Researcher: The target is cytidylate kinase from Ruminococcus.

Target sequence: MTNIITISREFGSGGHEIGEHVAQQLGWKFYDRHIVEQVAKESGLSEKFIEESGEYATSRSSLLFNLSIAGAAMGSGSLSLYDEIYVEQCKLIKKLAAESPCVIVGRCADYVLRERQDCMHIFIWADVKARIERISGQVKEGKSPEKMLKERDNRRRVYYRNYTGQEWGKVQNYQLALCSSALGLETCAELIVQLVKQQNG

Starting minibinder: SKEKLKKAKKVYEELKKIVEENADDPDSDYLDKLKLALELLKEALENGKVPTFEEAEEIAKEIMGTYDEDVAYFVLEAFLYFKYLMN

A model of the two together, with the target as the first chain:
Amino acid sequence: MTNIITISREFGSGGHEIGEHVAQQLGWKFYDRHIVEQVAKESGLSEKFIEESGEYATSRSSLLFNLSIAGAAMGSGSLSLYDEIYVEQCKLIKKLAAESPCVIVGRCADYVLRERQDCMHIFIWADVKARIERISGQVKEGKSPEKMLKERDNRRRVYYRNYTGQEWGKVQNYQLALCSSALGLETCAELIVQLVKQQNG
Amino acid sequence: SKEKLKKAKKVYEELKKIVEENADDPDSDYLDKLKLALELLKEALENGKVPTFEEAEEIAKEIMGTYDEDVAYFVLEAFLYFKYLMN
């Protein structure tokens, strides 16, 4: 029985679009970047952070840590806004997954929901050439699409390792890994939907 | 308050220095994200409140060339920090 799909994906692979199509075809809820927005709206995170962070929040090292560690050097050990956001995201992901069948994209949802028995954890990847072609219209003139791909994937890898202790994209983390450049986005979505229907039939 | 505004202006100047220090790699996605954060904070200081997500998307498209999932997550995380500075 499968009630939850989680989707991890390489940047530019079309994983978000595949997840949206799967949710539409199953009549399930679809959750993506809005999870962090919901955390910002529903929690007192800002107030708690203010009370505990005081003078620290204005230091140079706190600013760099909180705004971004260029995908390469996520800090460890110290409590931060990032850590509090992650905790609140975990709570929200678990709440949403308990309320209705859904598709959840990113944010370590596969790890957050690892103890549930009714999840299918999926990884979407694609050939570098296909990913570059998909994102080319988004890349500013004079910028390298290849560098953008590497930096975006590296940030996902660092984020995932920091919060899960596991290797992002390692096949053992997922029940299904699909190459969208080989299969096409629509075929990937159809395969996932059919597998869910077969599991639930 | 004046103290919150002073603190936010201090953060703005520090972020501006960081952007300048990283200007030698203009092809960097990281530098573009820092420039985005700087512009969002500038808007917050000028308007006395953090921009809406819709306003941030427009600024992000201008600076980054796109507003994909990675950029959206960065904006949301920055907004939580900026709300701390402005509240």
């Amino acid at each position: 029985m499968t009630n939850i799909i989680t989707i991890s994906r390489e940047f530019g692979s079309g994983g978000h679009e595949i997840g949206e199509h799967v949710a539409q075809q199953l009549g399930w809820k679809f959750y993506d970047r809005h999870i962090v927005e919901q955390v910002a709206k529903e929690s007192g995170l800002s107030e708690k952070f203010i009370e505990e962070s005081g003078e620290y929040a204005t230091s140079r090292s706190s600013l760099l840590f909180n705004l971004s560690i260029a995908g390469a050097a996520m800090g460890s050990g110290s409590l931060s806004l990032y850590d509090e956001i992650y905790v609140e995201q975990c709570k929200l992901i678990k709440k949403l997954a308990a309320e209705s069948p859904c598709v959840i994209v990113g944010r370590c949802a596969d790890y957050v929901l690892r103890e549930r028995q009714d999840c299918m954890h999926i990884f979407i990847w694609a050939d570098v050439k296909a990913r570059i072609e998909r994102i080319s219209g988004q890349v500013k003139e004079g910028k390298s699409p290849e560098k953008m791909l590497k930096e975006r994937d590296n940030r996902r890898r660092v984020y995932y390792r920091n919060y899960t202790g596991q290797e992002w994209g390692k096949v053992q983390n997922y029940q299904l890994a699909l190459c969208s450049s080989a299969l096409g986005l629509e075929t990937c979505a159809e395969l996932i939907v059919q597998l869910v229907k077969q599991q639930n039939g | 308050s004046k103290e919150k505004l002073k603190k936010a202006k201090k953060v703005y100047e520090e972020l501006k220095k960081i952007v300048e220090e990283n200007a030698d790699d203009p092809d960097s996605d990281y530098l573009d994200k820092l420039k985005l954060a700087l512009e969002l904070l500038k808007e917050a200081l000028e308007n006395g409140k953090v921009p809406t997500f819709e306003e941030a998307e427009e600024i992000a498209k201008e600076i980054m060339g796109t507003y994909d999932e990675d950029v959206a997550y960065f904006v949301l995380e920055a907004f939580l920090y900026f709300k701390y500075l402005m509240n």

Modeller: All structures and changes in binding here are predictions, not measurements.

Researcher: The first trial is Val11Glu, in the binder's helix 1, where valine rests on target Thr58 and Leu63. What happens?

Modeller: It brings a large predicted gain and becomes the reference, the design to build on. Glu11 hydrogen-bonds to target Ser61, so a polar side chain may suit this loop, though contacts also change elsewhere.

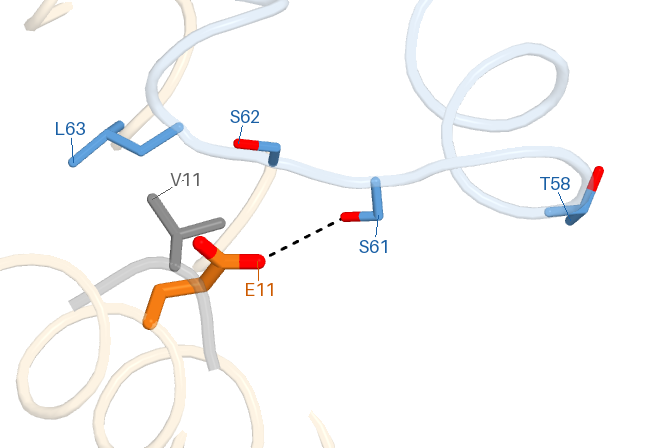
Val11Glu near target Ser61 and Leu63, with the old side chain gray, the new orange and target residues blue. Dashes in these pictures mark polar contacts in a single prediction; a bond that most other predictions lack is treated as absent in the text.

Researcher: What about Asp29Glu with Tyr73Phe? Asp29, in helix 2, forms salt bridges with target Arg152 and Arg155; Tyr73, in helix 4, touches target Val36, Ile85, Gln89, Arg107 and Tyr159.

Modeller: The prediction is level, so the reference stays. Glu29 keeps both bridges and Phe73 keeps similar packing, suggesting that charge and ring are adequately preserved.

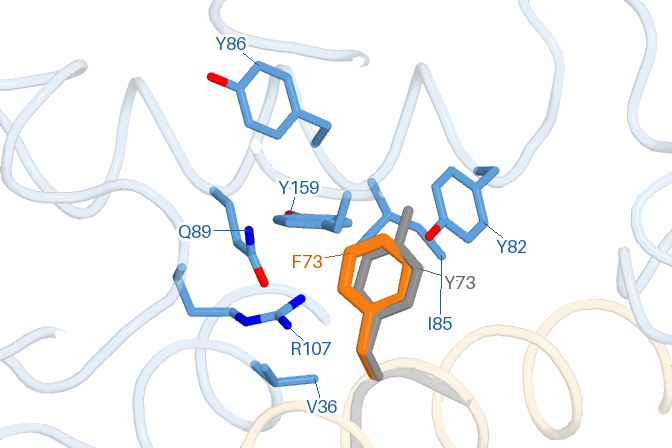
Tyr73Phe among target Val36, Ile85, Arg107 and Tyr159.

Researcher: And Asp32Glu with Tyr67Asp? Asp32, in helix 2, pairs with target Lys143; loop residue Tyr67 lies against target Arg33 and hydrogen-bonds to Glu37.

Modeller: A large predicted loss, with no reliable binding arrangement. Replacing a ring with an acid near target Glu37 could be responsible, but neither mutation is isolated.

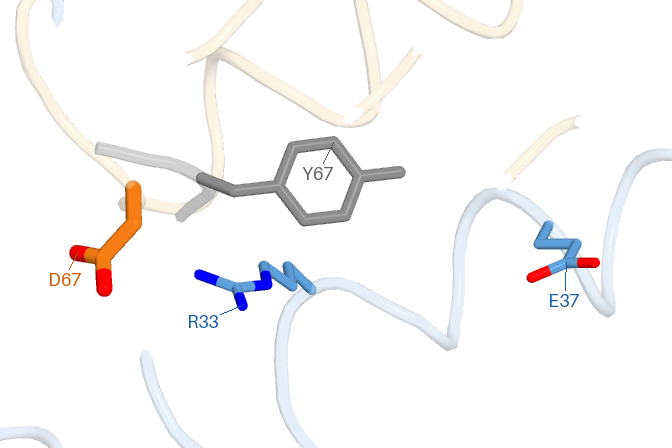
Tyr67Asp beside target Arg33 and Glu37.

Researcher: Suppose helix 4 takes Tyr73Phe, Phe79Leu and Leu80Val. Tyr73 sits as before, Phe79 has no consistent partner, and Leu80 touches target Leu45, Ser46, Phe49 and Ile85.

Modeller: That comes out ahead in the prediction, and all three enter the reference. Leu79 reaches target Leu45, Val80 meets Leu45, Leu81 and Ile85, and Phe73 retains Val36, Arg107 and Tyr159. Together they may fit this largely hydrophobic surface better.

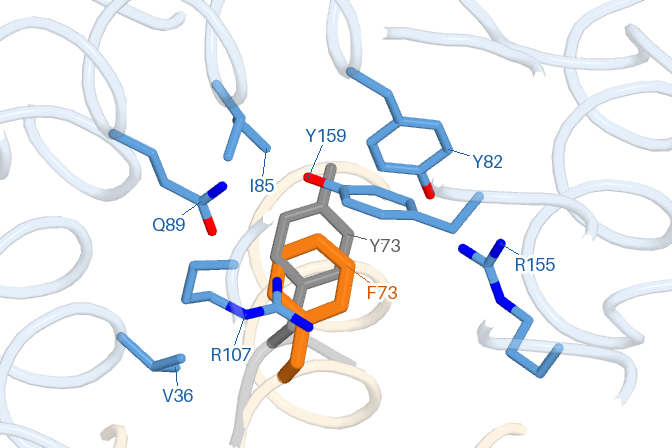
Tyr73Phe with target Val36, Arg107 and Tyr159.

Researcher: How about Asp29Glu with Lys33Phe, in helix 2? Asp29 touches target Met148 and Glu151 and pairs with Arg152, which Lys33 also approaches.

Modeller: A predicted gain, and both are carried forward. Glu29 keeps the bridge, while Phe33 only grazes target Arg152. Removing a positive charge beside that arginine plausibly helps, though the mutations share the credit.

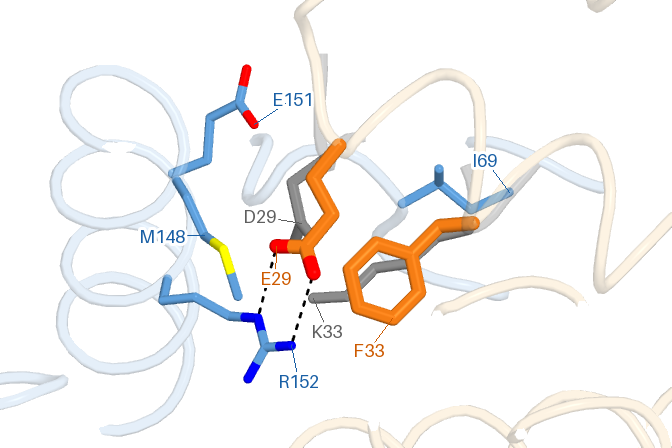
Asp29Glu and Lys33Phe near target Met148, Glu151 and Arg152.

Researcher: Next are Tyr30Ile, Glu69Arg and Val80Glu. Tyr30, in helix 2, touches target Glu151. In helix 4, Glu69 bridges target Arg9 and Arg107, and Val80 contacts target Gly44, Leu81 and Ile85.

Modeller: The variant falls far behind in the prediction and cannot be placed confidently. Arginine facing arginines and an acid in a hydrophobic patch are both plausible causes.

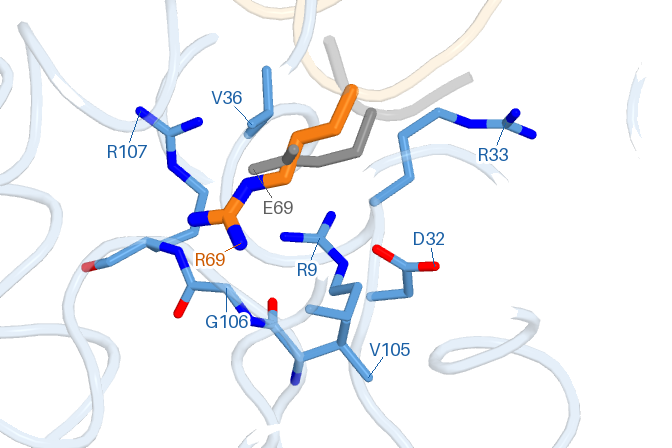
Glu69Arg, overlaid on the reference pose, near target Arg9, Asp32 and Arg107.

Researcher: What of Ser28Gln with Val71Asn? Loop residue Ser28 hydrogen-bonds to target Glu151 and, by a backbone bond, Lys143; Val71, in helix 4, brushes target Arg152.

Modeller: The predicted loss is large. The binder shifts, with Gln28 lying against target Lys143 and Lys147 and Asn71 still hardly touching. Perhaps the loop accommodates a longer side chain poorly.

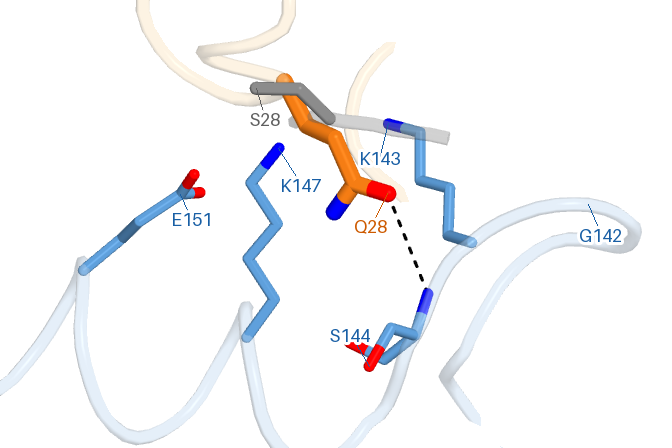
Ser28Gln near target Lys143, Lys147 and Glu151.

Researcher: And Ser28Arg, at that same serine, with Asp70Val? Asp70, in helix 4, bridges target Arg152 and Arg156.

Modeller: This also gives a large predicted loss, leaving no dependable pose. Removing an acid and adding a positive charge probably both suit this basic surface badly.

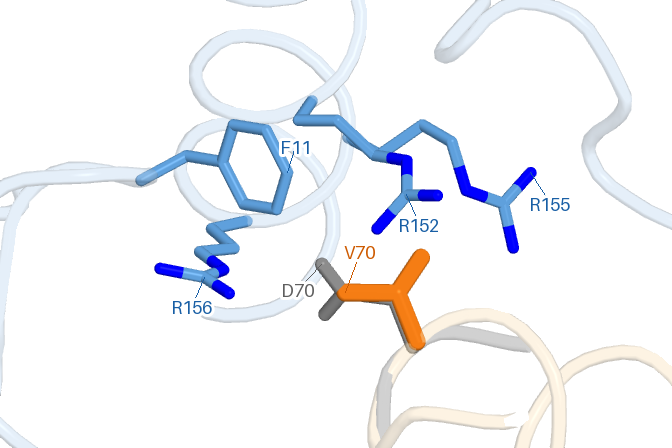
Asp70Val, overlaid on the reference pose, near target Arg152 and Arg156.

Researcher: Consider Ile18Asn, Glu69Asp and Tyr84Phe. Ile18, in helix 1, touches target Leu64; Glu69 holds its two arginines; Tyr84, in helix 4, meets target Gly54, Ala57 and Leu81.

Modeller: Predicted binding is about unchanged, and the reference stands. Asn18 still touches target Leu64, Asp69 bridges Arg9 and Arg156, and Phe84 adds Ile50. A shorter acid and a ring without its hydroxyl seem acceptable.

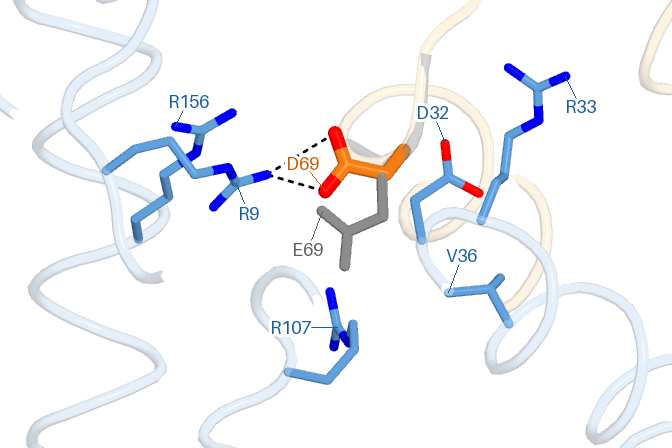
Glu69Asp among target Arg9, Arg107 and Arg156.

Researcher: What do Phe73Asp and Leu76Phe do in helix 4? Phe73 lies against target Val36, Arg107 and Tyr159, and Leu76 against target Val36, Val39 and Ala40.

Modeller: They come out behind in the prediction. Asp73 bridges target Arg107, and Phe76 moves to Ile85. The new bridge apparently cannot repay the lost hydrophobic packing.

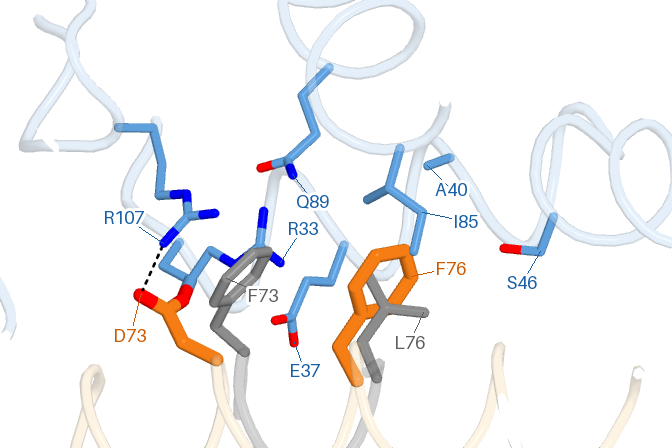
Phe73Asp and Leu76Phe near target Ala40, Ile85 and Arg107.

Researcher: And Pro26Gln with Lys83Met? Loop residue Pro26 makes a backbone hydrogen bond to target Lys143; Lys83, in helix 4, bonds to target Leu45's backbone and touches Ile50.

Modeller: A large predicted loss follows. Gln26 keeps its bond, while Met83 touches both partners without one. Losing that bond or proline's rigidity might explain it.

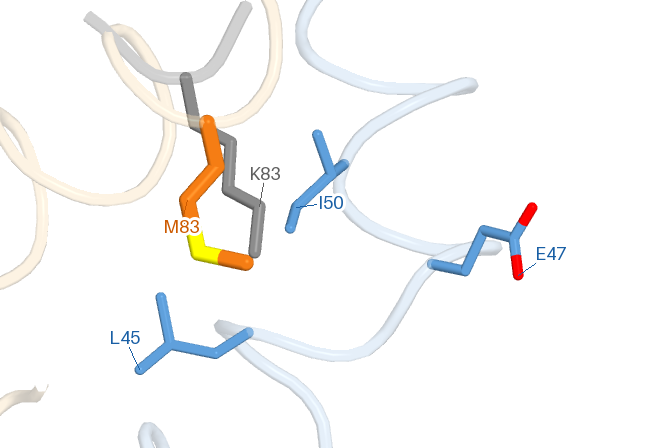
Lys83Met beside target Leu45, Glu47 and Ile50.

Researcher: Take Glu11Val, Phe53Leu and Val80Ile. Glu11 now only skims target Ser61 and Leu63; Phe53, in helix 3, covers target Glu37, Ala40 and Leu45; Val80 meets target Gly44, Leu81 and Ile85.

Modeller: The prediction puts them far behind. Val11 has no stable contact, Leu53 scarcely reaches target Ala40, and Ile80 loses Gly44. Thinner packing may contribute.

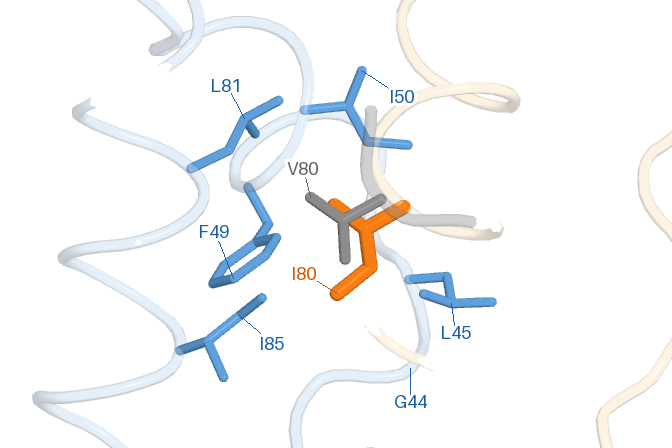
Val80Ile among target Gly44, Leu81 and Ile85.

Researcher: How do Asp27His and Leu76Val fare? Loop residue Asp27 lies along target Lys143 and Ser144 and pairs with Lys147; Leu76 touches target Val36, Val39 and Ala40.

Modeller: They give a predicted loss. His27 bonds to target Gly142's backbone but lacks the salt bridge, and Val76 reaches only Ala40. Either deficit could matter.

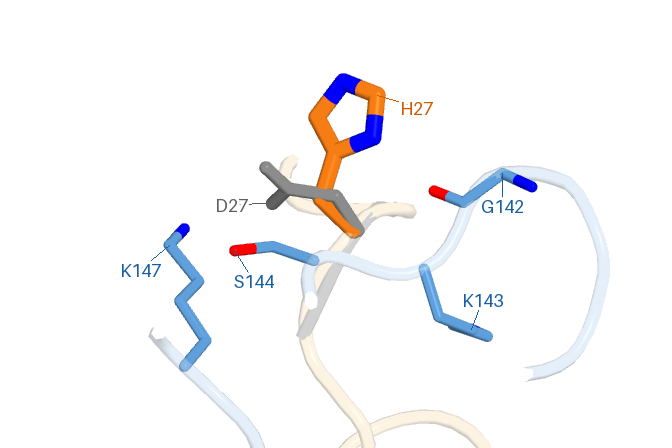
Asp27His near target Gly142, Ser144 and Lys147.

Researcher: What about Glu29Leu alone? Glu29 touches target Met148, makes a backbone bond to Glu151 and bridges Arg152.

Modeller: It ends up behind in the prediction. Leu29 rests on target Glu151, Arg152 and Arg155, but the bridge disappears and the binder shifts. Charge appears more useful here than packing.

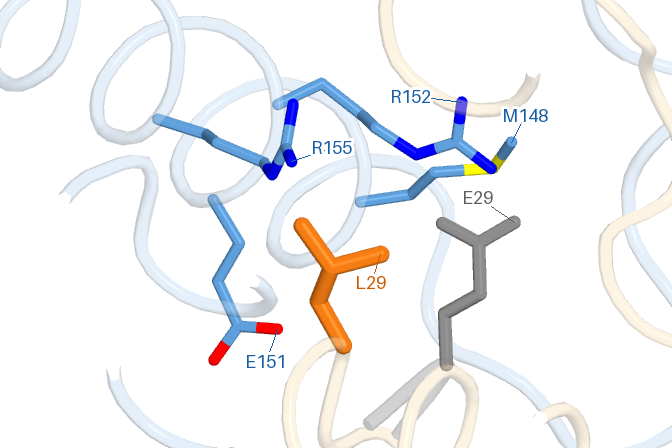
Glu29Leu near target Glu151, Arg152 and Arg155.

Researcher: And Tyr81Ser, in helix 4? The tyrosine contacts target Leu63, Asn66 and Leu79, hydrogen-bonding to Asn66.

Modeller: It is roughly a tie in the prediction, so tyrosine stays. Ser81 hydrogen-bonds to target Tyr82, which may offset losing the ring.

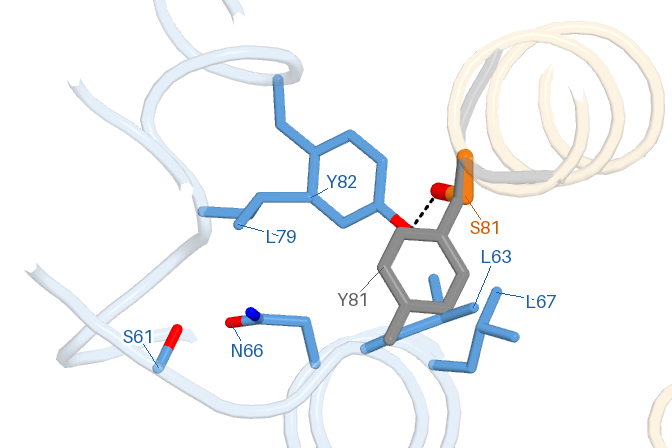
Tyr81Ser among target Leu63, Asn66 and Tyr82.

Researcher: What does Glu11Val do by itself, given glutamate's light contact with target Ser61 and Leu63?

Modeller: It causes a large predicted loss. Val11 touches target Phe65, while the distant bridge from binder Asp27 to target Lys147 disappears. This agrees with the first trial, but local contacts don't explain its size.

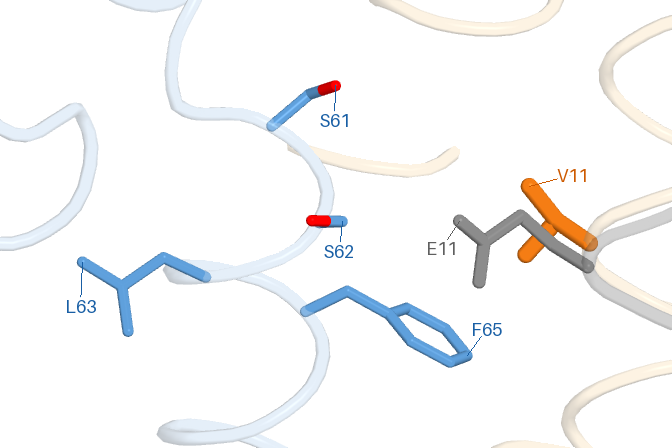
Glu11Val near target Ser61, Leu63 and Phe65.

Researcher: And Glu29Asn with Gly65Asn? Glu29 bridges target Arg152, and loop residue Gly65 brushes target Gln138 and Lys140.

Modeller: The pair lands far behind in the prediction, without a trustworthy pose. Lost charge may hurt, as with Glu29Leu, and the loop may need glycine's flexibility.

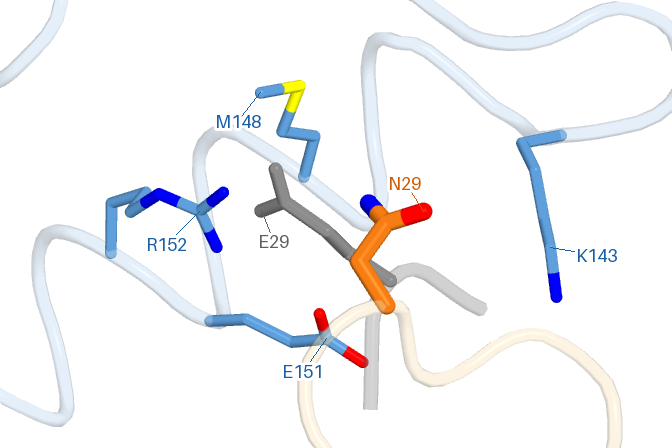
Glu29Asn near target Met148, Glu151 and Arg152.

Researcher: Which design is best overall?

Modeller: The reference carrying Val11Glu, Asp29Glu, Lys33Phe, Tyr73Phe, Phe79Leu and Leu80Val, a large predicted gain over the start.

Its sequence: SKEKLKKAKKEYEELKKIVEENADDPDSEYLDFLKLALELLKEALENGKVPTFEEAEEIAKEIMGTYDEDVAFFVLEALVYFKYLMN

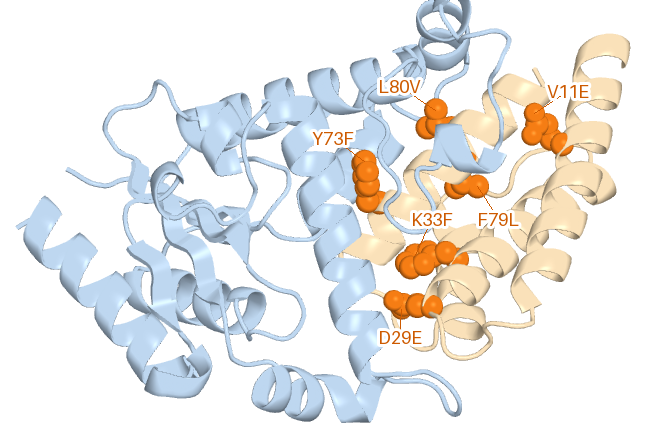
The final complex, with the target pale blue, the binder pale orange and side chains differing from the start as orange spheres.

Researcher: So what does this target want from a binder?

Modeller: The predictions favor acids facing its basic residues: binder Asp27 at target Lys147, Asp32 at Lys140 and Lys143, Asp70 at Arg152 and Arg156, and either acid at binder positions 29 and 69. They also strongly prefer glutamate to valine at 11.

For the hydrophobic surface around target Val36, Leu45 and Ile85, they favor binder rings at 53 and 73, leucines at 76 and 79, and valine at 80. Position 81 appears tolerant.

They argue against positive charge at binder positions 28, 33 and 69, acids at 67, 73 and 80, and disturbing Pro26, Ser28, Gly65 or Lys83. Most of that evidence comes from combined mutations, so the preferences at 11 and 29 are the best isolated.